The starting design was an antibody Fv directed at an anti-sigma factor antagonist from Micrococcales. All structures were computed, and every statement about binding rests on a prediction of interface quality rather than a measurement.

Target sequence: MNLDVSTREVGDVTVVAIAGEVDVFSAPALRDEMNRVIAEGRTRLVADLTDVPFLDSTGLGVLVGRLKAVRQQQGELRLVIASDRLLRNFSITGLDKVFRIYPTADKALADLS

Starting design: VH: EVQLVESGGGLVQPGGSLRLSCAASEFPFEIYRLSWVRQAPGKGLEWVSVIDPLDEADYADSVKGRFTISRDSSKNTLYLQMNSLRAEDTAVYYCARLAGYDFFDYWGQGTLVTVSS VL: DIQMTQPPSPLFASVGDRVTITCRASQSISNLLAWYQQKPGKAPKLLIYKASRLLSGVPSRFSGSGSETEFTLTISSLQPDDFATYYCQQSLEFPLTFGQGTKVEIK

Structure prediction before any mutation:
């Protein structure tokens, strides 16, 4: 599994930085880390996918599940995606109408503050 | 290949109720929007309802307040609860997957609902 | 709501004919239009989306054109398998709406 998931705090926002491929084998690690952050009461989230070269349907499902989880706690989850290939995965499924997607972490954070 | 199989159609009296099911397979059910689209005998297609991955739903005005779309991701099944049925609800009901750009890329074979006294 | 209008059915044609089916929207829908083929007793099948994008596996004799309010589905050389009803659908906004269908019948 070549997935690295790390977190950093910017004010009351938690940025979850993801690096590596997200597939059926690595998606549980992403889910578990985001679950941990949400269980700590951190529900204003930015998932930064800038360093994700590949995201399959399992990875998309994790992101949908985490969006549902934070919305149940009146939180929010925003995505940072710079890659046209990844953006296409969202547009093909229609998930670009479900998620708020930003080209950079700075833009996602500015809109939250 | 994507499969959508509808069931639950039949003959029902005006004012009655019926629940349709759509068993989905061969695609990641929980990340797609899903719809019901109906076709009255010898007539054209009419969009009925849609549900998204957040379980948020929308309805055609003709069925709003009478029909409820829902889903169970653990069973990969979409539902349409139809209440206060009217003769004009008589149609073949299709389960369809809604792709990005809001077109229907996969359809089931349909289930017939007949509302007649 | 956006109304979609197709010409009166049926449209009679022979194998080998160039067949053109039109679809008019009651307001501009940009290129957000899909075409479906439906045969008796079968579900609709998507042919074209975004006015002109052919779905993978659809024969190249099918093409779509148009924008804004006027759209056209063209079958360059009609084959026996193409006798069916064709529906357009606008995908700009809900409620998603379909044309009444144009049935292509053997002359």
């Amino acid at each position: 599994m070549n997935l690295d998931v790390s977190t950093r705090e910017v004010g009351d926002v938690t940025v979850v930085a993801i690096a590596g491929e997200v597939d059926v084998f690595s998606a549980p690690a992403l889910r578990d880390e985001m679950n941990r952050v949400i269980a700590e009461g951190r529900t204003r989230l930015v998932a930064d996918l800038t360093d994700v070269p590949f995201l399959d349907s399992t990875g998309l499902g994790v992101l949908v599940g985490r969006l549902k989880a934070v919305r149940q706690q009146q939180g929010e989850l925003r995505l940072v995606i710079a890659s046209d290939r990844l953006l296409r995965n969202f547009s093909i499924t229609g998930l670009d109408k479900v998620f708020r997607i930003y080209p950079t972490a700075d833009k996602a954070l500015a809109d939250l503050s | 290949e994507v499969q959508l199989v509808e069931s639950g159609g039949g003959l029902v009296q005006p004012g009655g109720s019926l629940r349709l099911s759509c068993a989905a397979s061969e695609f990641p059910f929980e990340i797609y929007r899903l719809s019901w689209v109906r076709q009255a005998p010898g007539k054209g297609l009419e969009w009925v309802s849609v549900i998204d991955p957040l379980d948020e739903a929308d309805y055609a005005d003709s069925v709003k307040g009478r029909f409820t779309i829902s889903r169970d991701s653990s069973k990969n099944t979409l539902y349409l609860q139809m209440n206060s049925l009217r003769a004009e609800d008589t149609a073949v009901y299709y389960c369809a997957r809604l792709a990005g750009y809001d077109f229907f890329d996969y359809w089931g074979q349909g289930t017939l609902v007949t509302v007649s006294s | 709501d956006i109304q979609m209008t197709q010409p009166p059915s049926p449209l009679f044609a022979s194998v080998g004919d160039r067949v053109t089916i039109t679809c008019r929207a009651s307001q501009s829908i940009s290129n957000l239009l899909a075409w479906y083929q439906q045969k008796p007793g079968k579900a609709p099948k998507l042919l074209i989306y975004k006015a002109s994008r052919l779905l993978s596996g659809v024969p190249s004799r099918f093409s779509g054109s148009g924008s804004e309010t006027e759209f056209t589905l063209t079958i360059s050389s009609l084959q026996p398998d193409d006798f069916a009803t064709y529906y357009c659908q606008q995908s700009l906004e809900f409620p998603l709406t379909f044309g009444q269908g144009t049935k292509v019948e053997i002359k």

The prefixes H: and L: mark the antibody's heavy and light chains, and unprefixed residues belong to the target. Numbering runs sequentially along each chain.

The heavy chain sat against a largely helical surface. In CDR-H1, H:P28, H:I31 and H:Y32 rested on target S57, L60 and T93, respectively. In CDR-H2, H:L54 lay against L67, K68 and V98, while H:D55 formed a salt bridge with K68 and H:E56 with R71. In CDR-H3, H:G100 made a backbone-to-backbone hydrogen bond with I92, and H:D102 paired with K97. Like charges also met, with H:R33 near K97 and framework residue H:R71 near K68.

## Trial 1: H:D102Y

H:D102Y put an aromatic ring in place of the aspartate paired with target K97. Predicted affinity fell. The tyrosine lay against K97, H:R33 no longer sat near that lysine, and H:P53 gained contact with L95. The new packing apparently did not make up for losing a polar partner for the lysine.

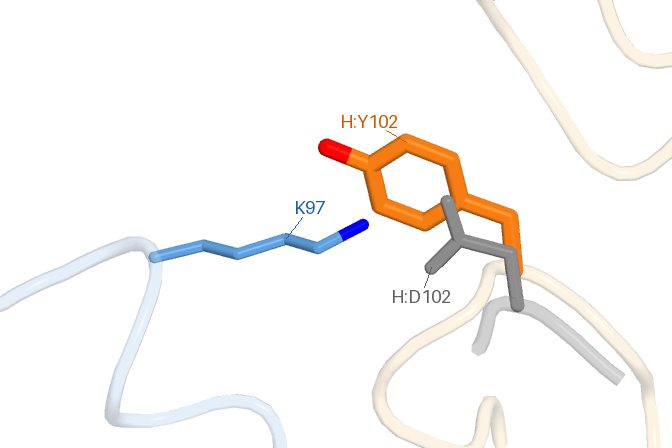
H:D102Y beside target K97, with the old side chain gray, the new one orange and target residues blue. Throughout, dashed lines are the polar contacts of just the one model drawn; a bond that most other predictions lack is treated as absent in the text.

## Trial 2: H:D55W and H:G100L

H:D55W removed the partner of target K68, and H:G100L added a side chain where the backbone bonded to I92. The pair was predicted to be severely damaging, and no reliable binding pose emerged. Lost charge pairing or crowding of the close backbone approach could each be responsible.

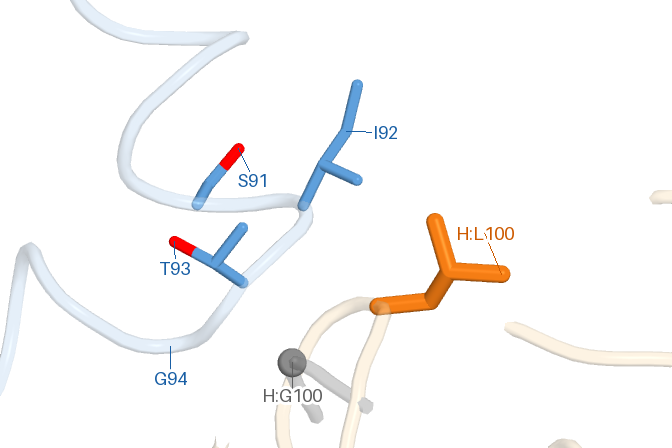
H:G100L with target S91, I92, T93 and G94.

## Trial 3: H:P53V and H:L54R

H:P53V replaced a proline that grazed target V64, K68, L95 and V98, while H:L54R replaced the leucine lying on L67, K68 and V98. The variant came out far behind in the prediction and could not be placed with confidence. Arginine may suit this greasy, lysine-flanked patch poorly, although losing proline's rigidity could also have mattered.

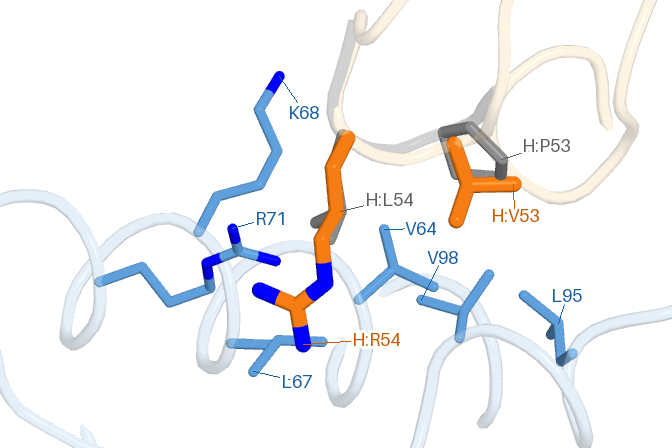
H:L54R and H:P53V laid onto the earlier design's pose, with target V64, L67, K68, R71, L95 and V98.

## Trial 4: H:I31Y and H:E56D

H:I31Y enlarged the residue touching target L60, and H:E56D shortened the acid paired with R71. Predicted affinity fell sharply, leaving the pose uncertain. The ring may have been too bulky or the aspartate too short, but their effects could not be separated.

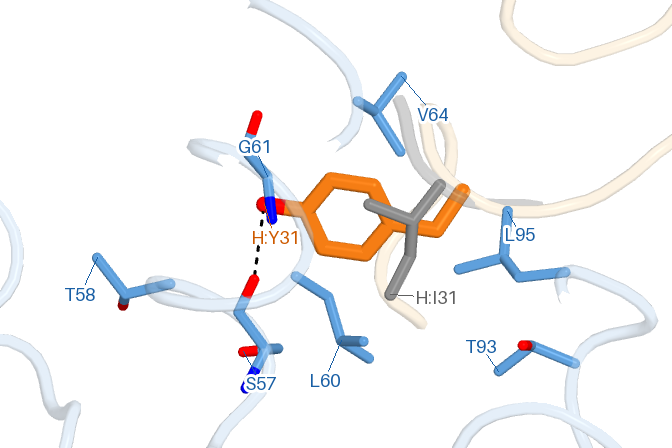
H:I31Y with target S57, T58, L60, G61, V64, T93 and L95.

## Trial 5: H:D55V

H:D55V exchanged the aspartate paired with target K68 for a branched hydrocarbon. This mutation alone was expected to hurt greatly, and it yielded no dependable pose. Valine can neither balance the lysine's charge nor accept a hydrogen bond from it, which probably explains the loss.

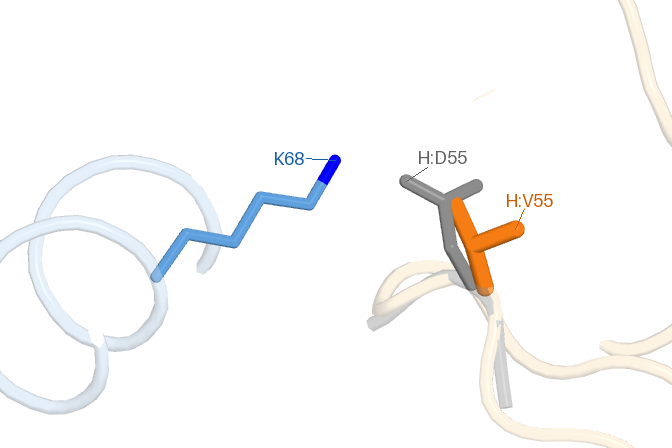
H:D55V beside target K68.

## Trial 6: H:D102N

H:D102N turned the acid paired with target K97 into a neutral amide of similar size. It was predicted to be tolerated, with no clear gain, and was not kept. The asparagine only brushed K97. The salt bridge therefore seemed dispensable, provided the side chain stayed small and polar.

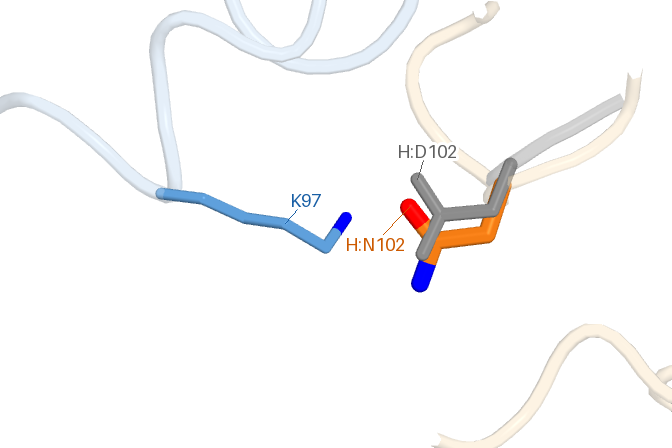
H:D102N beside target K97.

## Trial 7: H:A99G and L:L55Q

H:A99G trimmed a CDR-H3 residue that lightly touched target I92, and L:L55Q changed a CDR-L2 residue with no persistent target contact. Predicted affinity rose, and both mutations were carried forward in what became the best design so far. The glycine still just reached I92, and the glutamine made no lasting contact. The contacts did not explain the gain, and neither mutation could be credited alone.

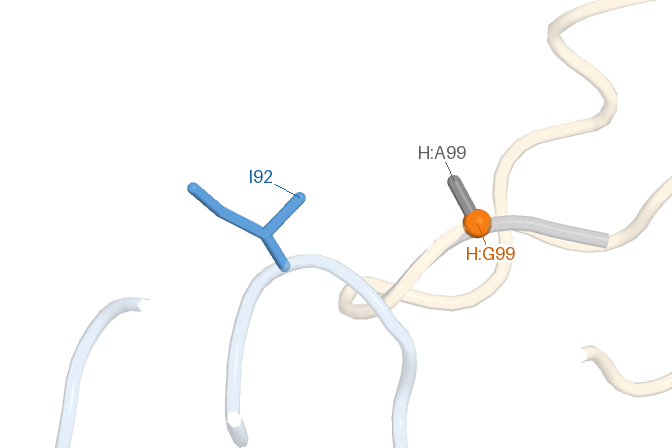
H:A99G beside target I92.

## Trial 8: H:P53K and H:D102K

H:P53K placed lysine where proline skimmed target V64, K68, L95 and V98, and H:D102K reversed the charge facing K97. The variant was predicted to bind far more weakly than the best design so far, with no trustworthy pose. Adding positive charge against an already basic surface was a plausible cause.

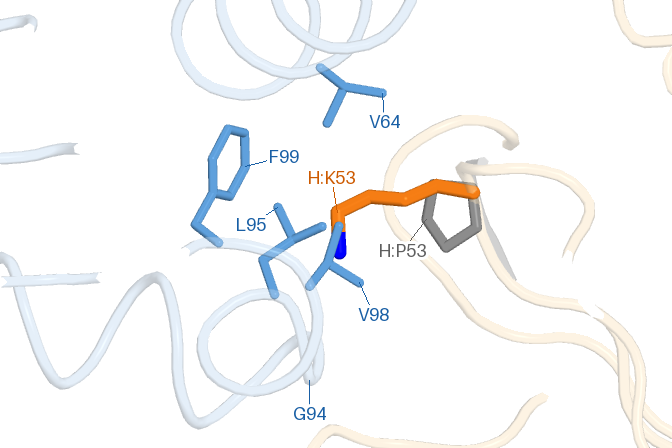
H:P53K laid onto the earlier design's pose, with target V64, G94, L95, V98 and F99.

## Trial 9: H:R33D and H:G100D

H:R33D reversed the positive charge near target K97. H:G100D replaced the glycine whose backbone now bonded to both I92 and K97. Together they were expected to hurt badly, and the prediction settled on no clear pose. Acids near a lysine might look attractive, but position 100 may have had no room for a side chain, as trial 2 also suggested. The arginine may have had a role of its own as well.

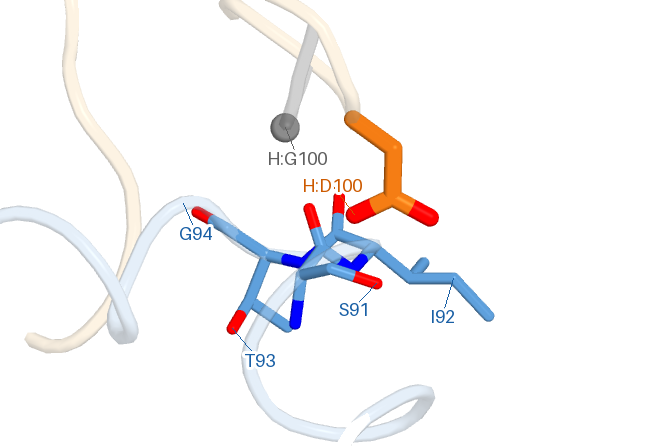
H:G100D laid onto the earlier design's pose, with target S91, I92, T93 and G94.

## Trial 10: H:D55T and H:E56S

H:D55T and H:E56S substituted small hydroxyl-bearing residues for the acids paired with target K68 and R71. The variant came out behind in the prediction. Neither new residue held a contact, and H:R71 no longer lay near K68. Losing the salt bridges was the likely cost. The setback was smaller than with H:D55V, perhaps because threonine retained some polarity.

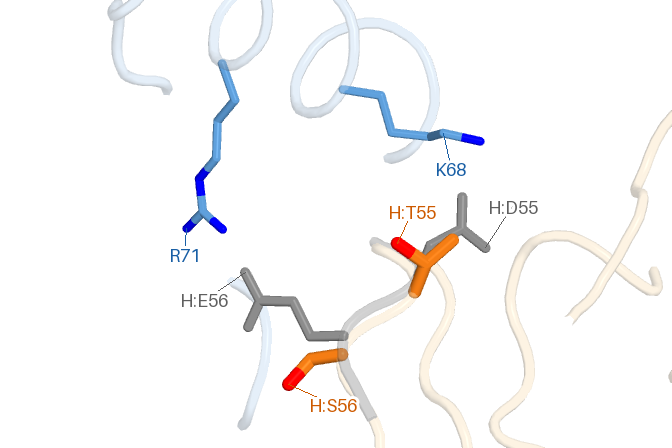
H:D55T and H:E56S with target K68 and R71.

## Trial 11: H:L54I

H:L54I moved the branch point of the side chain resting on target L67, K68 and V98. Predicted affinity was essentially unchanged, so the best design so far stood. Isoleucine touched the same residues, and H:P53 settled against V64 and L95. The patch appeared to accept either aliphatic shape.

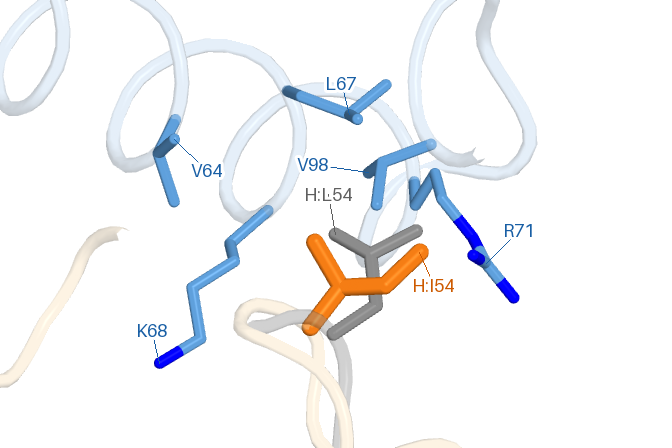
H:L54I with target V64, L67, K68, R71 and V98.

## Trial 12: H:E30R and H:I31F

H:E30R changed a CDR-H1 residue that grazed target V64, and H:I31F enlarged its neighbor, which by now lay on S57 and L60. The pair was predicted to be damaging. Yet the arginine hydrogen-bonded to the S57 backbone, and the phenylalanine extended its reach to G61, V64 and L95. H:R33 gained packing with K97 and H:P53 with L95 and V98, while H:P28 left S57 and H:R71 moved away from K68. Broader contact thus did not mean better predicted binding, possibly because the ring displaced the loop or the added positive charge was unfavorable.

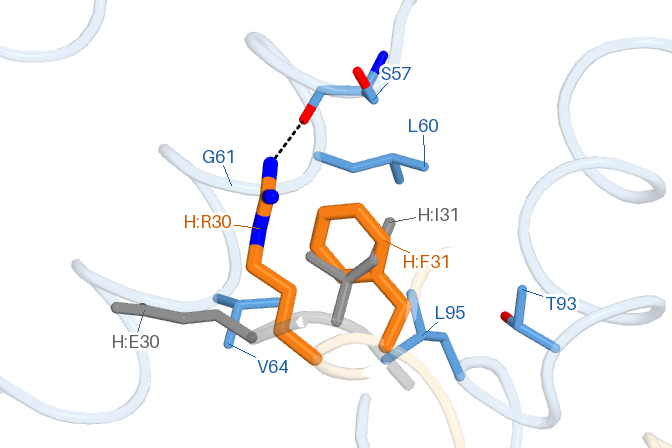
H:I31F and H:E30R with target S57, L60, G61, V64, T93 and L95.

## Trial 13: H:D102V

H:D102V set a small nonpolar residue in place of the partner of target K97. The variant was predicted to bind more weakly. Valine kept no regular target contact, and H:R33 was no longer close to K97. Taken with the tyrosine and asparagine results, this suggested that the position needed polarity as well as modest size.

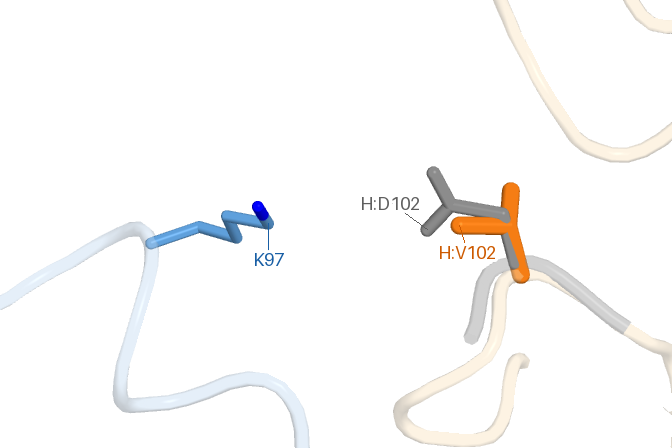
H:D102V beside target K97.

## Trial 14: H:Y101S

H:Y101S removed a CDR-H3 ring that made only glancing contact with target S91. The mutation was predicted to be advantageous and joined the best design so far. Serine had no stable target contact, but H:P53 gained packing on L95. Shedding a bulky, little-used side chain may have let the loops seat better.

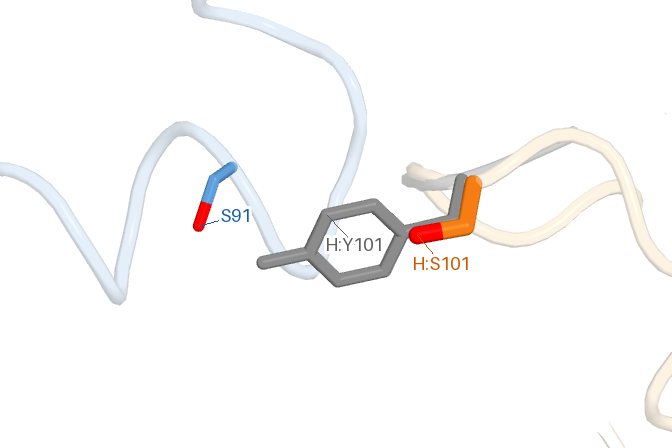
H:Y101S beside target S91.

## Trial 15: H:L54I and H:F103E

H:L54I again altered the residue on target L67, K68 and V98, this time alongside H:F103E at a CDR-H3 position with no consistent target contact. The combination came out ahead in the prediction, and both mutations were kept. Isoleucine preserved the packing, H:P53 gained contact with V64, and the glutamate stayed clear of the target. Because H:L54I had been neutral earlier, H:F103E was the likelier contributor, perhaps through its negative charge, but it was never tried alone.

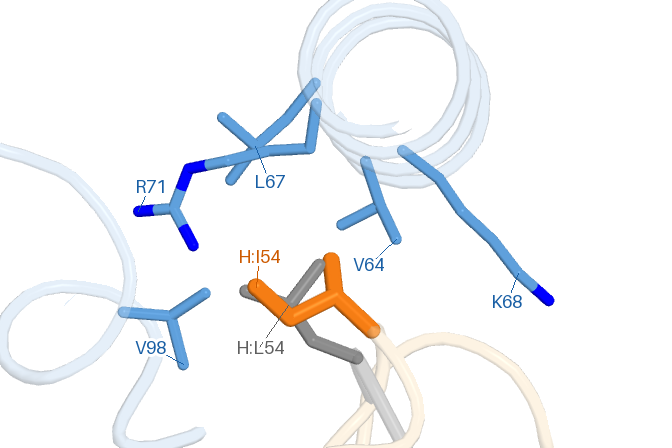
H:L54I with target V64, L67, K68, R71 and V98.

## Trial 16: H:R33G

H:R33G deleted the positive side chain close to target K97. Predicted affinity fell. Glycine held no target contact, H:I54 gained packing on R71, and H:P53 lost V64. Despite the apparent repulsion, the arginine may have supported the surrounding loops, or glycine may have left the backbone too flexible.

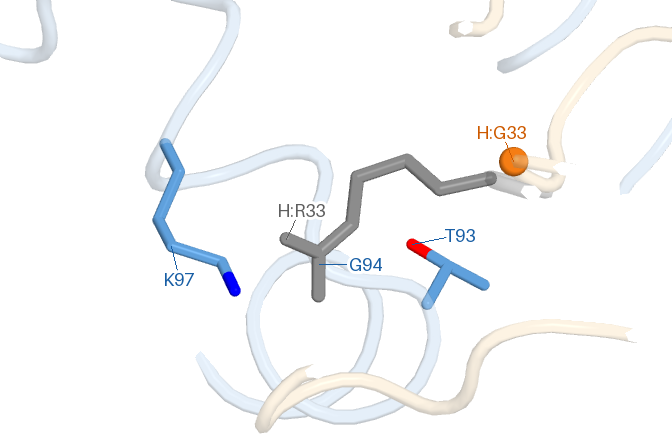
H:R33G with target T93, G94 and K97.

## Trial 17: H:P53W and H:I54W

H:P53W enlarged the residue on target V64 and L95, and H:I54W the one on L67, K68 and V98. The variant was predicted to bind much more weakly. H:W53 lay on G94, L95 and V98 and made a backbone hydrogen bond to K68, while H:W54 touched L67, K68 and R71. The salt bridges of H:D55 and H:E56 disappeared, suggesting that the rings had pushed the acids out of position.

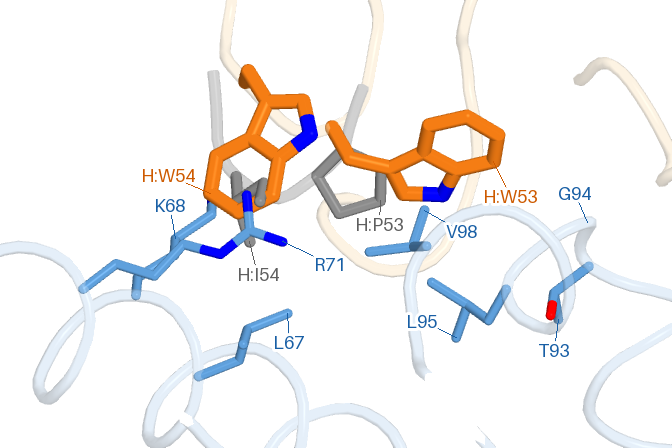
H:I54W and H:P53W with target L67, K68, R71, T93, G94, L95 and V98.

## The final design

The best design overall came from trial 15 and carried H:L54I, H:A99G, H:Y101S, H:F103E and L:L55Q. It was predicted to bind far more tightly than the starting design, with a confidently modelled interface.

Final design: VH: EVQLVESGGGLVQPGGSLRLSCAASEFPFEIYRLSWVRQAPGKGLEWVSVIDPIDEADYADSVKGRFTISRDSSKNTLYLQMNSLRAEDTAVYYCARLGGSDEFDYWGQGTLVTVSS VL: DIQMTQPPSPLFASVGDRVTITCRASQSISNLLAWYQQKPGKAPKLLIYKASRLQSGVPSRFSGSGSETEFTLTISSLQPDDFATYYCQQSLEFPLTFGQGTKVEIK

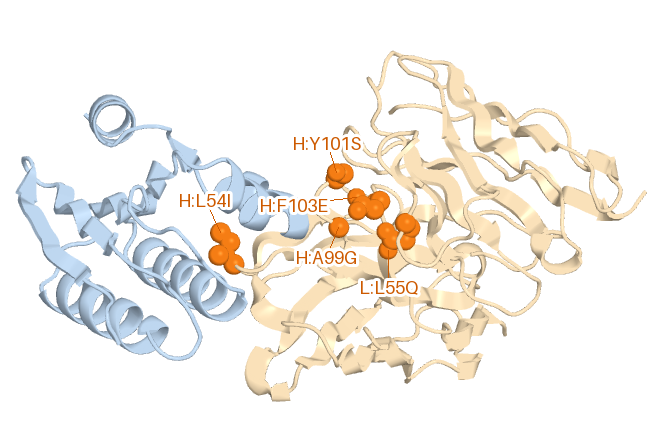
The whole final complex, with the target pale blue, the binder pale orange and side chains that differ from the start shown as orange spheres.

## What the target wants

The predictions favored compact nonpolar residues bordered by acids. H:I31 covered target S57 and L60, H:P53 covered V64 and L95, and leucine or isoleucine at heavy position 54 covered L67, K68 and V98. Beside them, H:D55 and H:E56 matched K68 and R71, with the clearest evidence for H:D55. Target K97 was best met by a small polar residue at heavy position 102, either aspartate or asparagine. Glycine at heavy position 100 kept its backbone close to I92 and K97, and H:R33 fared better than glycine despite its charge.

The predictions disfavored nonpolar replacements for H:D55 and H:D102. Variants that added aromatic bulk or positive charge to the contact surface, or a side chain at heavy position 100, also lost ground, although most of that evidence came from paired mutations. The predicted gains came from preserving the central contacts while changing peripheral residues, chiefly by making those in CDR-H3 smaller or more polar.